# Nanobody variants against a DUF4242 domain-containing protein

The target was a DUF4242 domain-containing protein from Actinomycetes.

Target sequence: MPLFIVEREYAERVEPYLGAFEGLNEVNATEGVRWLFSFLSLDRRKTYCLYEAPTAEMILSAAAAAGIPADRVVEVVGRVLPTGALEPVV

Starting nanobody, numbered sequentially along the chain: QLQLVESGGGLVQAGGSMRLSCAASGFIFSYNVGWHRQAPGKQRELVAKILGAFLVYDDSVKGRFTISRDNTKNTVYLQMNSLKVEDTAVYYCAAPVYLNGRLDLYWGQGTQVTVSS

All structures and outcomes described here were computed, not measured.

## The CDR2 loop

The first variant introduced L51I/L55R/Y57I into CDR2 of the starting nanobody, which served as the template. This template had no reliable placement on the target, so none of its residues had assignable contacts. The predicted strength of binding shrank. The variant could not be placed reliably either, and the template was kept.

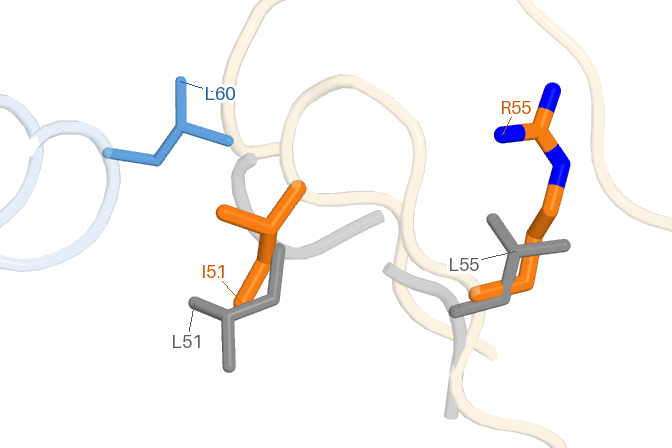
L55R and L51I near target L60, with the template overlaid on the variant's pose, old side chains in gray, new ones in orange and target residues in blue. Here and below, any dashes link polar atoms that lie close in one sampled model; the description keeps to bonds found in a majority of the models.

L51Y/L55I exchanged two binder leucines for an aromatic and a β-branched residue. Modelled binding suffered. The pose remained uncertain, leaving no contacts to explain why.

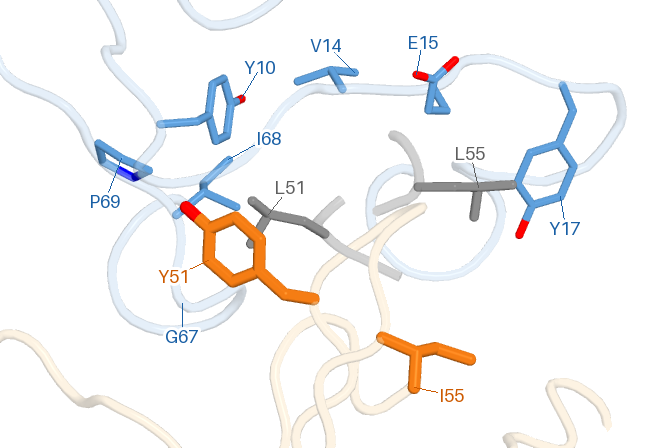
L51Y and L55I with target residues including Y10, E15, Y17 and I68.

A53R/L55A/V56D put two charges into a nonpolar stretch of CDR2 and shortened the leucine between them. Computationally, this binder compared unfavorably with the template. No dependable pose emerged, though losing nonpolar surface was one possible cost.

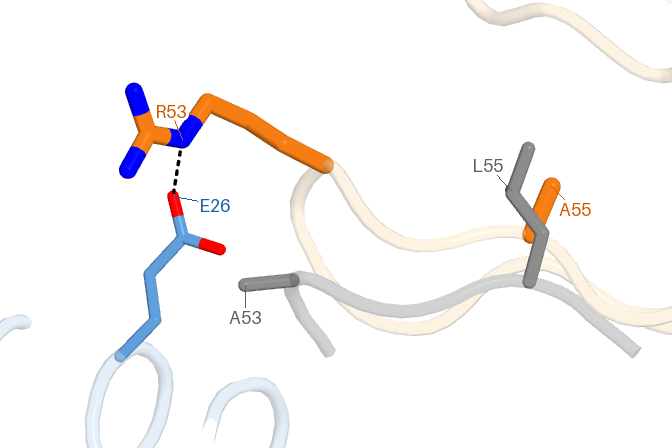
A53R and L55A near target E26, with the template overlaid on the variant's pose.

## Nonpolar side chains of CDR1 and CDR2

Y31I/F54A/L55V removed an aromatic ring from each loop and trimmed binder L55. Predicted binding weakened. Without a settled pose, the loss could not be traced to either ring or to the leucine.

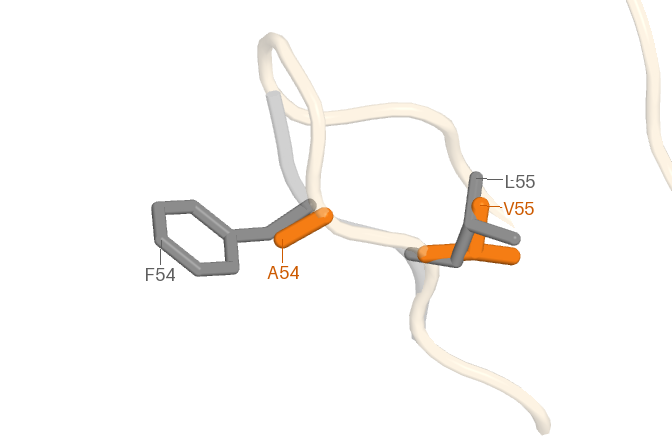
F54A and L55V, with the template overlaid on the variant's pose and no target residue close enough to draw.

I50Y/F54S added a ring at one CDR2 position and replaced another ring with a small polar group. Binding suffered in the model, and the nanobody's placement stayed unresolved.

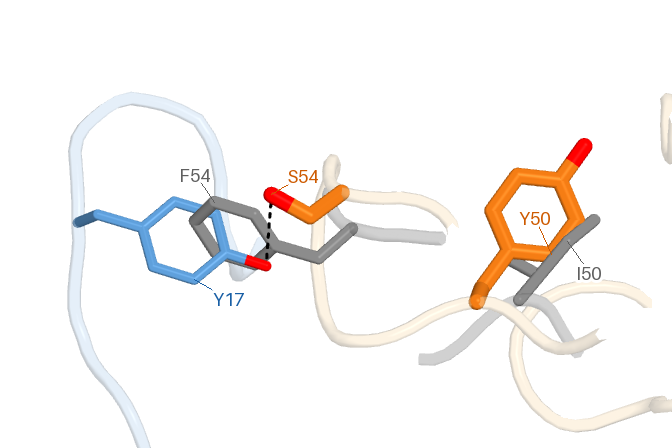
F54S and I50Y near target Y17, with the template overlaid on the variant's pose.

F29E/L55R replaced a hydrophobic residue in each loop with a charged one. This binder was computed to bind less well than the template, again without a trustworthy interface to inspect.

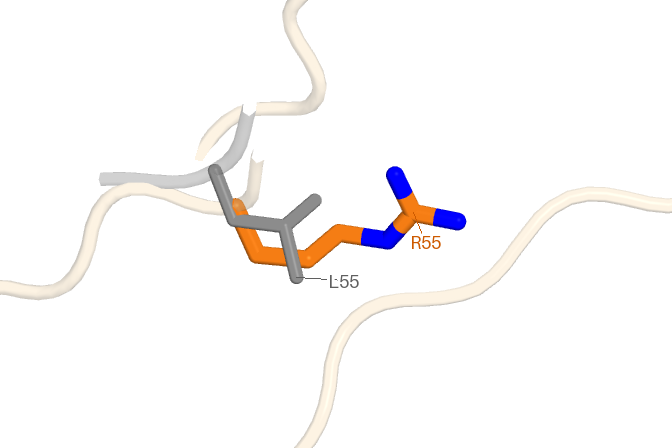
L55R in an overlay of the template on the variant's pose, with no target residue in drawing range.

F29L/L55R paired the same arginine with a leucine, keeping binder position 29 nonpolar. The expected strength of binding fell, and the pose was still doubtful. The shared L55R was a possible culprit, but it had not been tested alone.

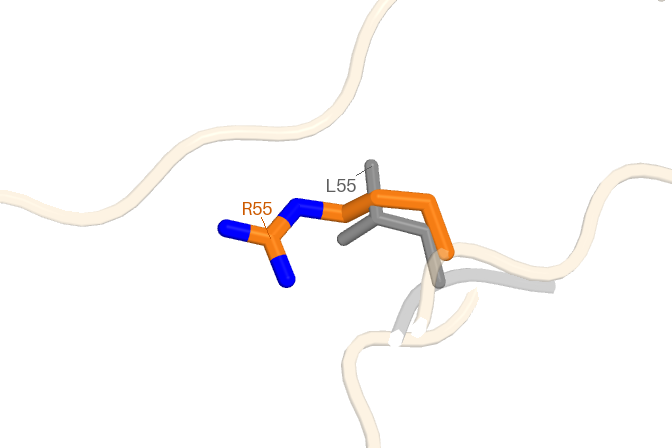
L55R from F29L/L55R, with the template overlaid on the variant's pose and no target residue nearby.

F29L/A53G combined that leucine with the removal of a methyl group from CDR2. Predicted binding worsened. Glycine may have loosened the loop, but there was no firm pose to support that reading.

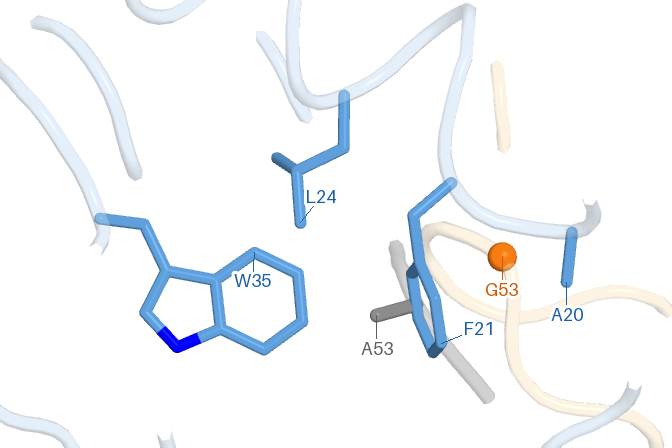
A53G with target A20, F21, L24 and W35.

## Around binder positions 51 to 55

Y31W/G52L/F54M enlarged a CDR1 ring, gave position 52 a side chain and replaced F54 with flexible methionine. Computationally, the variant bound less favorably than the template. Its placement was too uncertain to suggest a cause.

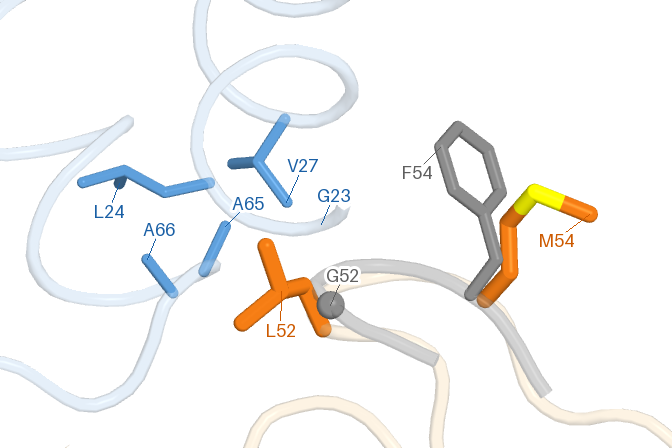
F54M and G52L near target L24, V27, A65 and A66, with the template overlaid on the variant's pose.

G52F/F54S in effect moved a phenylalanine two places along CDR2. The modelled strength of binding declined, with no reliable contacts to account for it.

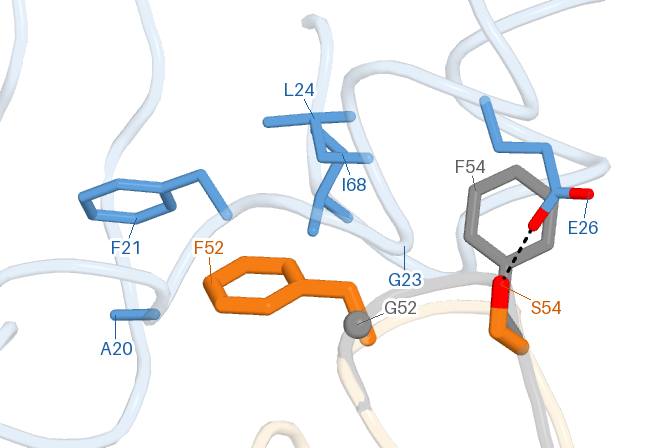
F54S and G52F near target A20, F21, L24 and I68, with the template overlaid on the variant's pose.

Y31F/L51I/L55R removed a hydroxyl from CDR1 and repeated two CDR2 mutations from the first variant. Binding was predicted to suffer, and the pose stayed ambiguous. The starting nanobody remained the template.

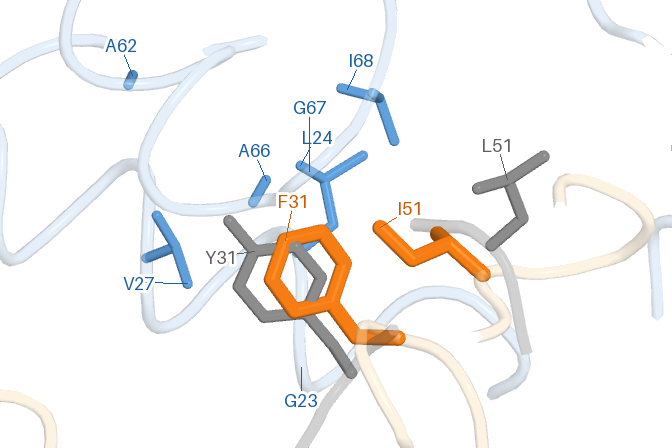
Y31F and L51I with target residues including L24, V27, A66 and I68.

L51I/G52F shifted the branch point of one side chain and added a ring beside it, at positions that had no assignable contacts. Computationally, this binder bound far more favorably than the template and replaced it. The complex now had a credible pose: binder I51 rested against target Y10, while F52 lay among target R8, L24, W35, C49 and I68.

That largely hydrophobic patch plausibly suited both side chains, and β-branched isoleucine may also have steadied the loop. Each mutation had appeared in lower-ranked variants, but alongside the loss of binder F54 or L55. This suggested that those neighbors mattered too, without showing which mutation drove the gain.

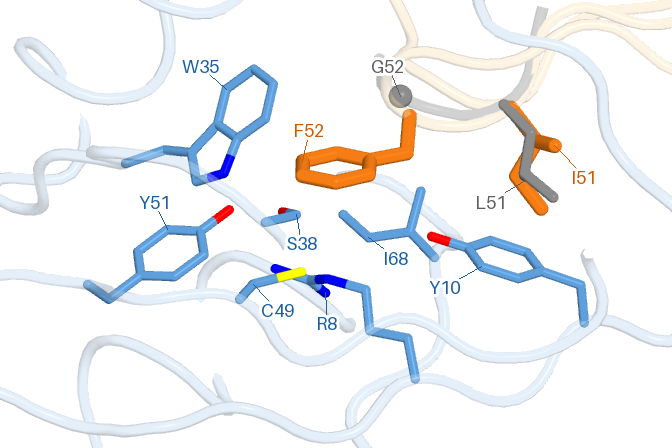
G52F and L51I with target residues including R8, Y10, W35, C49 and I68.

F54Y/Y57N changed two aromatic residues of the new template. Binder F54 had nestled among target Y10, V14, E15, P16, L40 and T47, whereas Y57 had only grazed target E15. The predicted strength of binding shrank sharply, and the pose became unreliable. An added hydroxyl may have been hard to accommodate in the close surroundings of F54, although removing the Y57 ring could also have contributed. Neither mutation was kept.

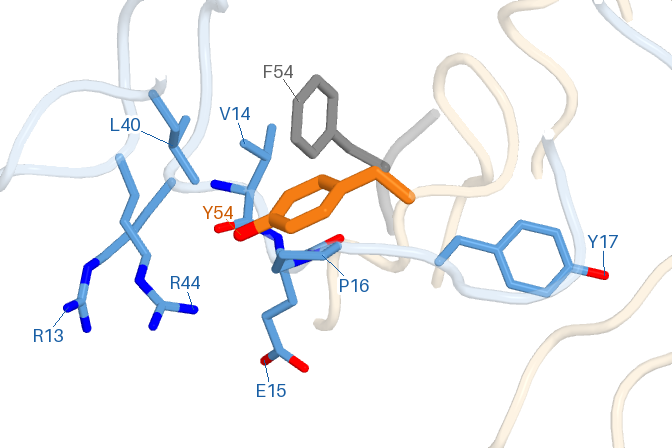
F54Y near target V14, E15, P16 and L40, with the variant overlaid on the template's pose.

I51L/A53G/L55I altered three contacting residues of the binder. I51 had met target Y10, A53 had leaned on target W35, and L55 had lain against target Y17. A53 and L55 had also formed backbone-to-backbone hydrogen bonds with target Y17 and E15, respectively. Modelled binding suffered badly, and the template stood.

No dependable pose remained. Side chains influence which shapes a backbone adopts, so a flexible glycine and two shifted branch points could have disturbed hydrogen bonding as well as packing. Their separate effects were unresolved.

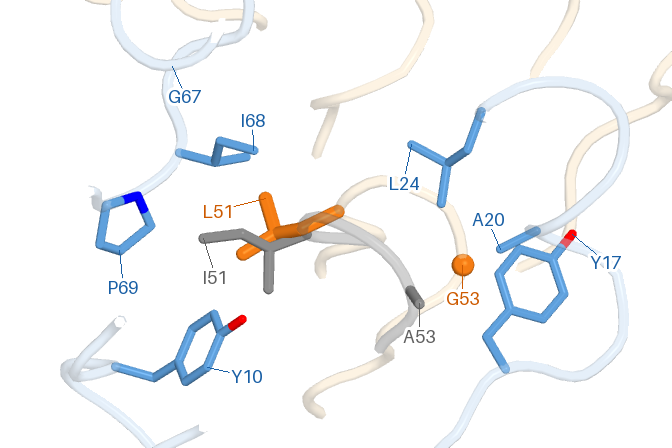
A53G and I51L near target Y10, Y17, L24 and I68, with the variant overlaid on the template's pose.

## CDR1 and CDR3 alongside CDR2

F29L/P96I changed binder F29 in CDR1, which had made no lasting target contact, and P96 in CDR3, which had brushed target A66 and G67. This binder was computed to bind better than the template and took its place. L29 lightly touched target V27, A65 and A66, I96 just reached G67, and binder L103 gained packing against target A64. Since the mutated residues made such light contact, the benefit may have come from how the loops settled against the target's helices.

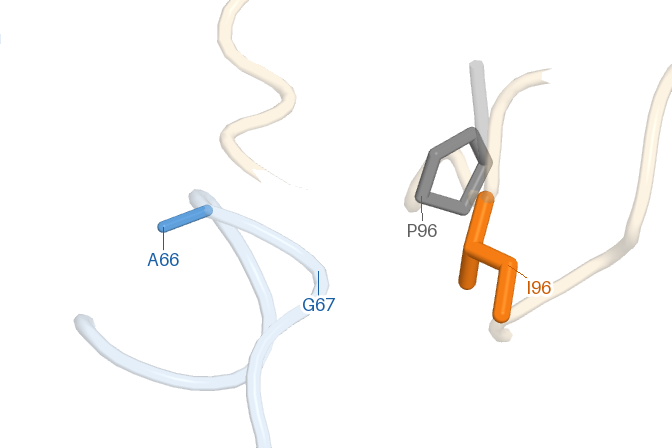
P96I with target A66 and G67.

I28T/F52G/I96P made one CDR1 position more polar and restored two starting residues. Binder I28 had lacked a steady partner, F52 had contacted target R8, L24, W35, C49 and I68, and I96 had skimmed target G67. Predicted binding improved, and this variant became the template.

T28 likewise had no steady partner, G52 only grazed target Y17, L24 and I68, and P96 brushed target A66. Elsewhere, binder N32 gained a hydrogen bond to the backbone of target A66 as binder Y31 lost its own. Binder I51 gained packing with target I68, and Y57 with target E15, while F54 parted from target L40 and V56 from target V14. The ring at position 52 was therefore dispensable in this setting, perhaps because the surrounding contacts rearranged to compensate.

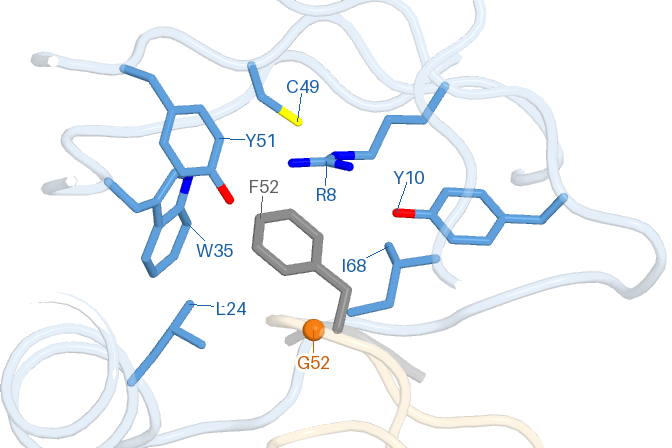
F52G with target residues including R8, L24, W35, C49 and I68.

G52V/Y57K replaced the glycine that had grazed target Y17, L24 and I68 and the tyrosine that had rested on target E15. Computationally, this binder fared far worse than the template, which was retained. V52 packed against target L24 and I68, and binder F54 regained target L40. However, K57 found no steady partner despite the negative charge of E15, and binder framework residue R69 lost both its backbone hydrogen bond and its packing with target Y17.

Size alone was an unlikely explanation, since the larger phenylalanine had been accommodated at position 52. Valine's branching near the backbone may have shifted the loop, or the lost Y57 ring may have been the greater cost.

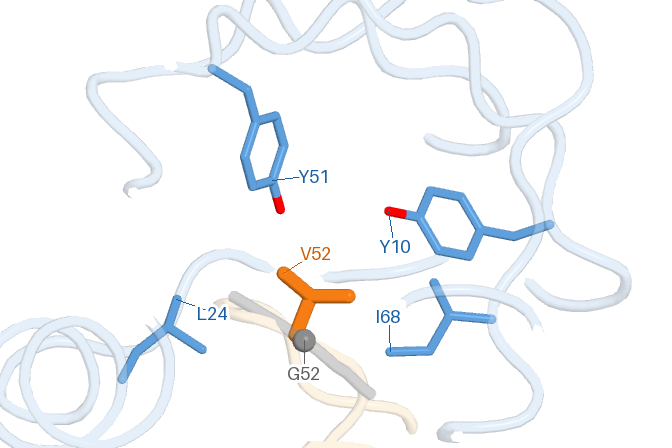
G52V with target Y10, L24, Y51 and I68.

## The interface as a whole

The best design differed from the start by I28T/F29L/L51I. It was predicted to bind far better, although its interface was modelled with only moderate confidence.

Final sequence: QLQLVESGGGLVQAGGSMRLSCAASGFTLSYNVGWHRQAPGKQRELVAKIIGAFLVYDDSVKGRFTISRDNTKNTVYLQMNSLKVEDTAVYYCAAPVYLNGRLDLYWGQGTQVTVSS

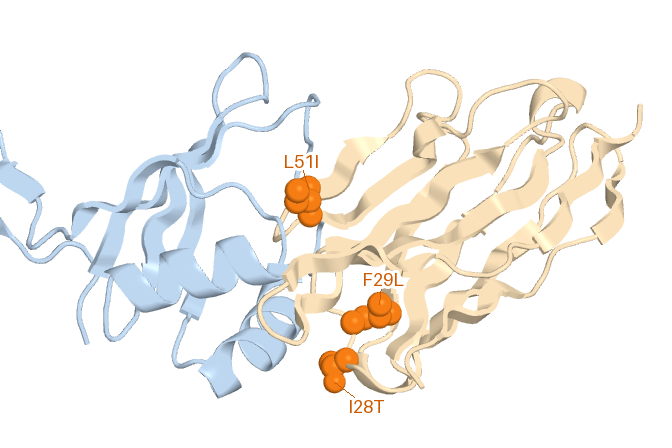
The whole final complex, with the target in pale blue, the binder in pale orange and side chains that differ from the start as orange spheres.

The predictions favored a largely hydrophobic CDR2 lying along the target loop from E12 to Y17. Binder A53 and L55 paired their backbones with target Y17 and E15, and the F54 ring sat among target V14, E15, P16 and T47. Aliphatic I50 and L55 covered target Y17, I51 met target Y10 and I68, and small A53 met target W35. Binder V56 and Y57 rested on target E12 and E15, K49 formed a salt bridge with E12, and R69 engaged Y17.

On the target's helices, the models favored aromatic residues: binder Y31 against G23, L24 and V27, and binder Y98 against A65. Polar binder N32 hydrogen-bonded to the backbone of target A66 and G67. Several of these positions were never varied, so their roles rested on the modelled structure alone.

Overall, the predictions favored keeping isoleucine at binder position 51, alanine at 53, phenylalanine at 54, leucine at 55 and tyrosine at 57, with glycine at 52 in the best combination. They disfavored variants that put charges into positions 53 to 57, altered the F54 ring or changed the branching at 55. Because every mutation came with others, these preferences applied most firmly to the combinations tested.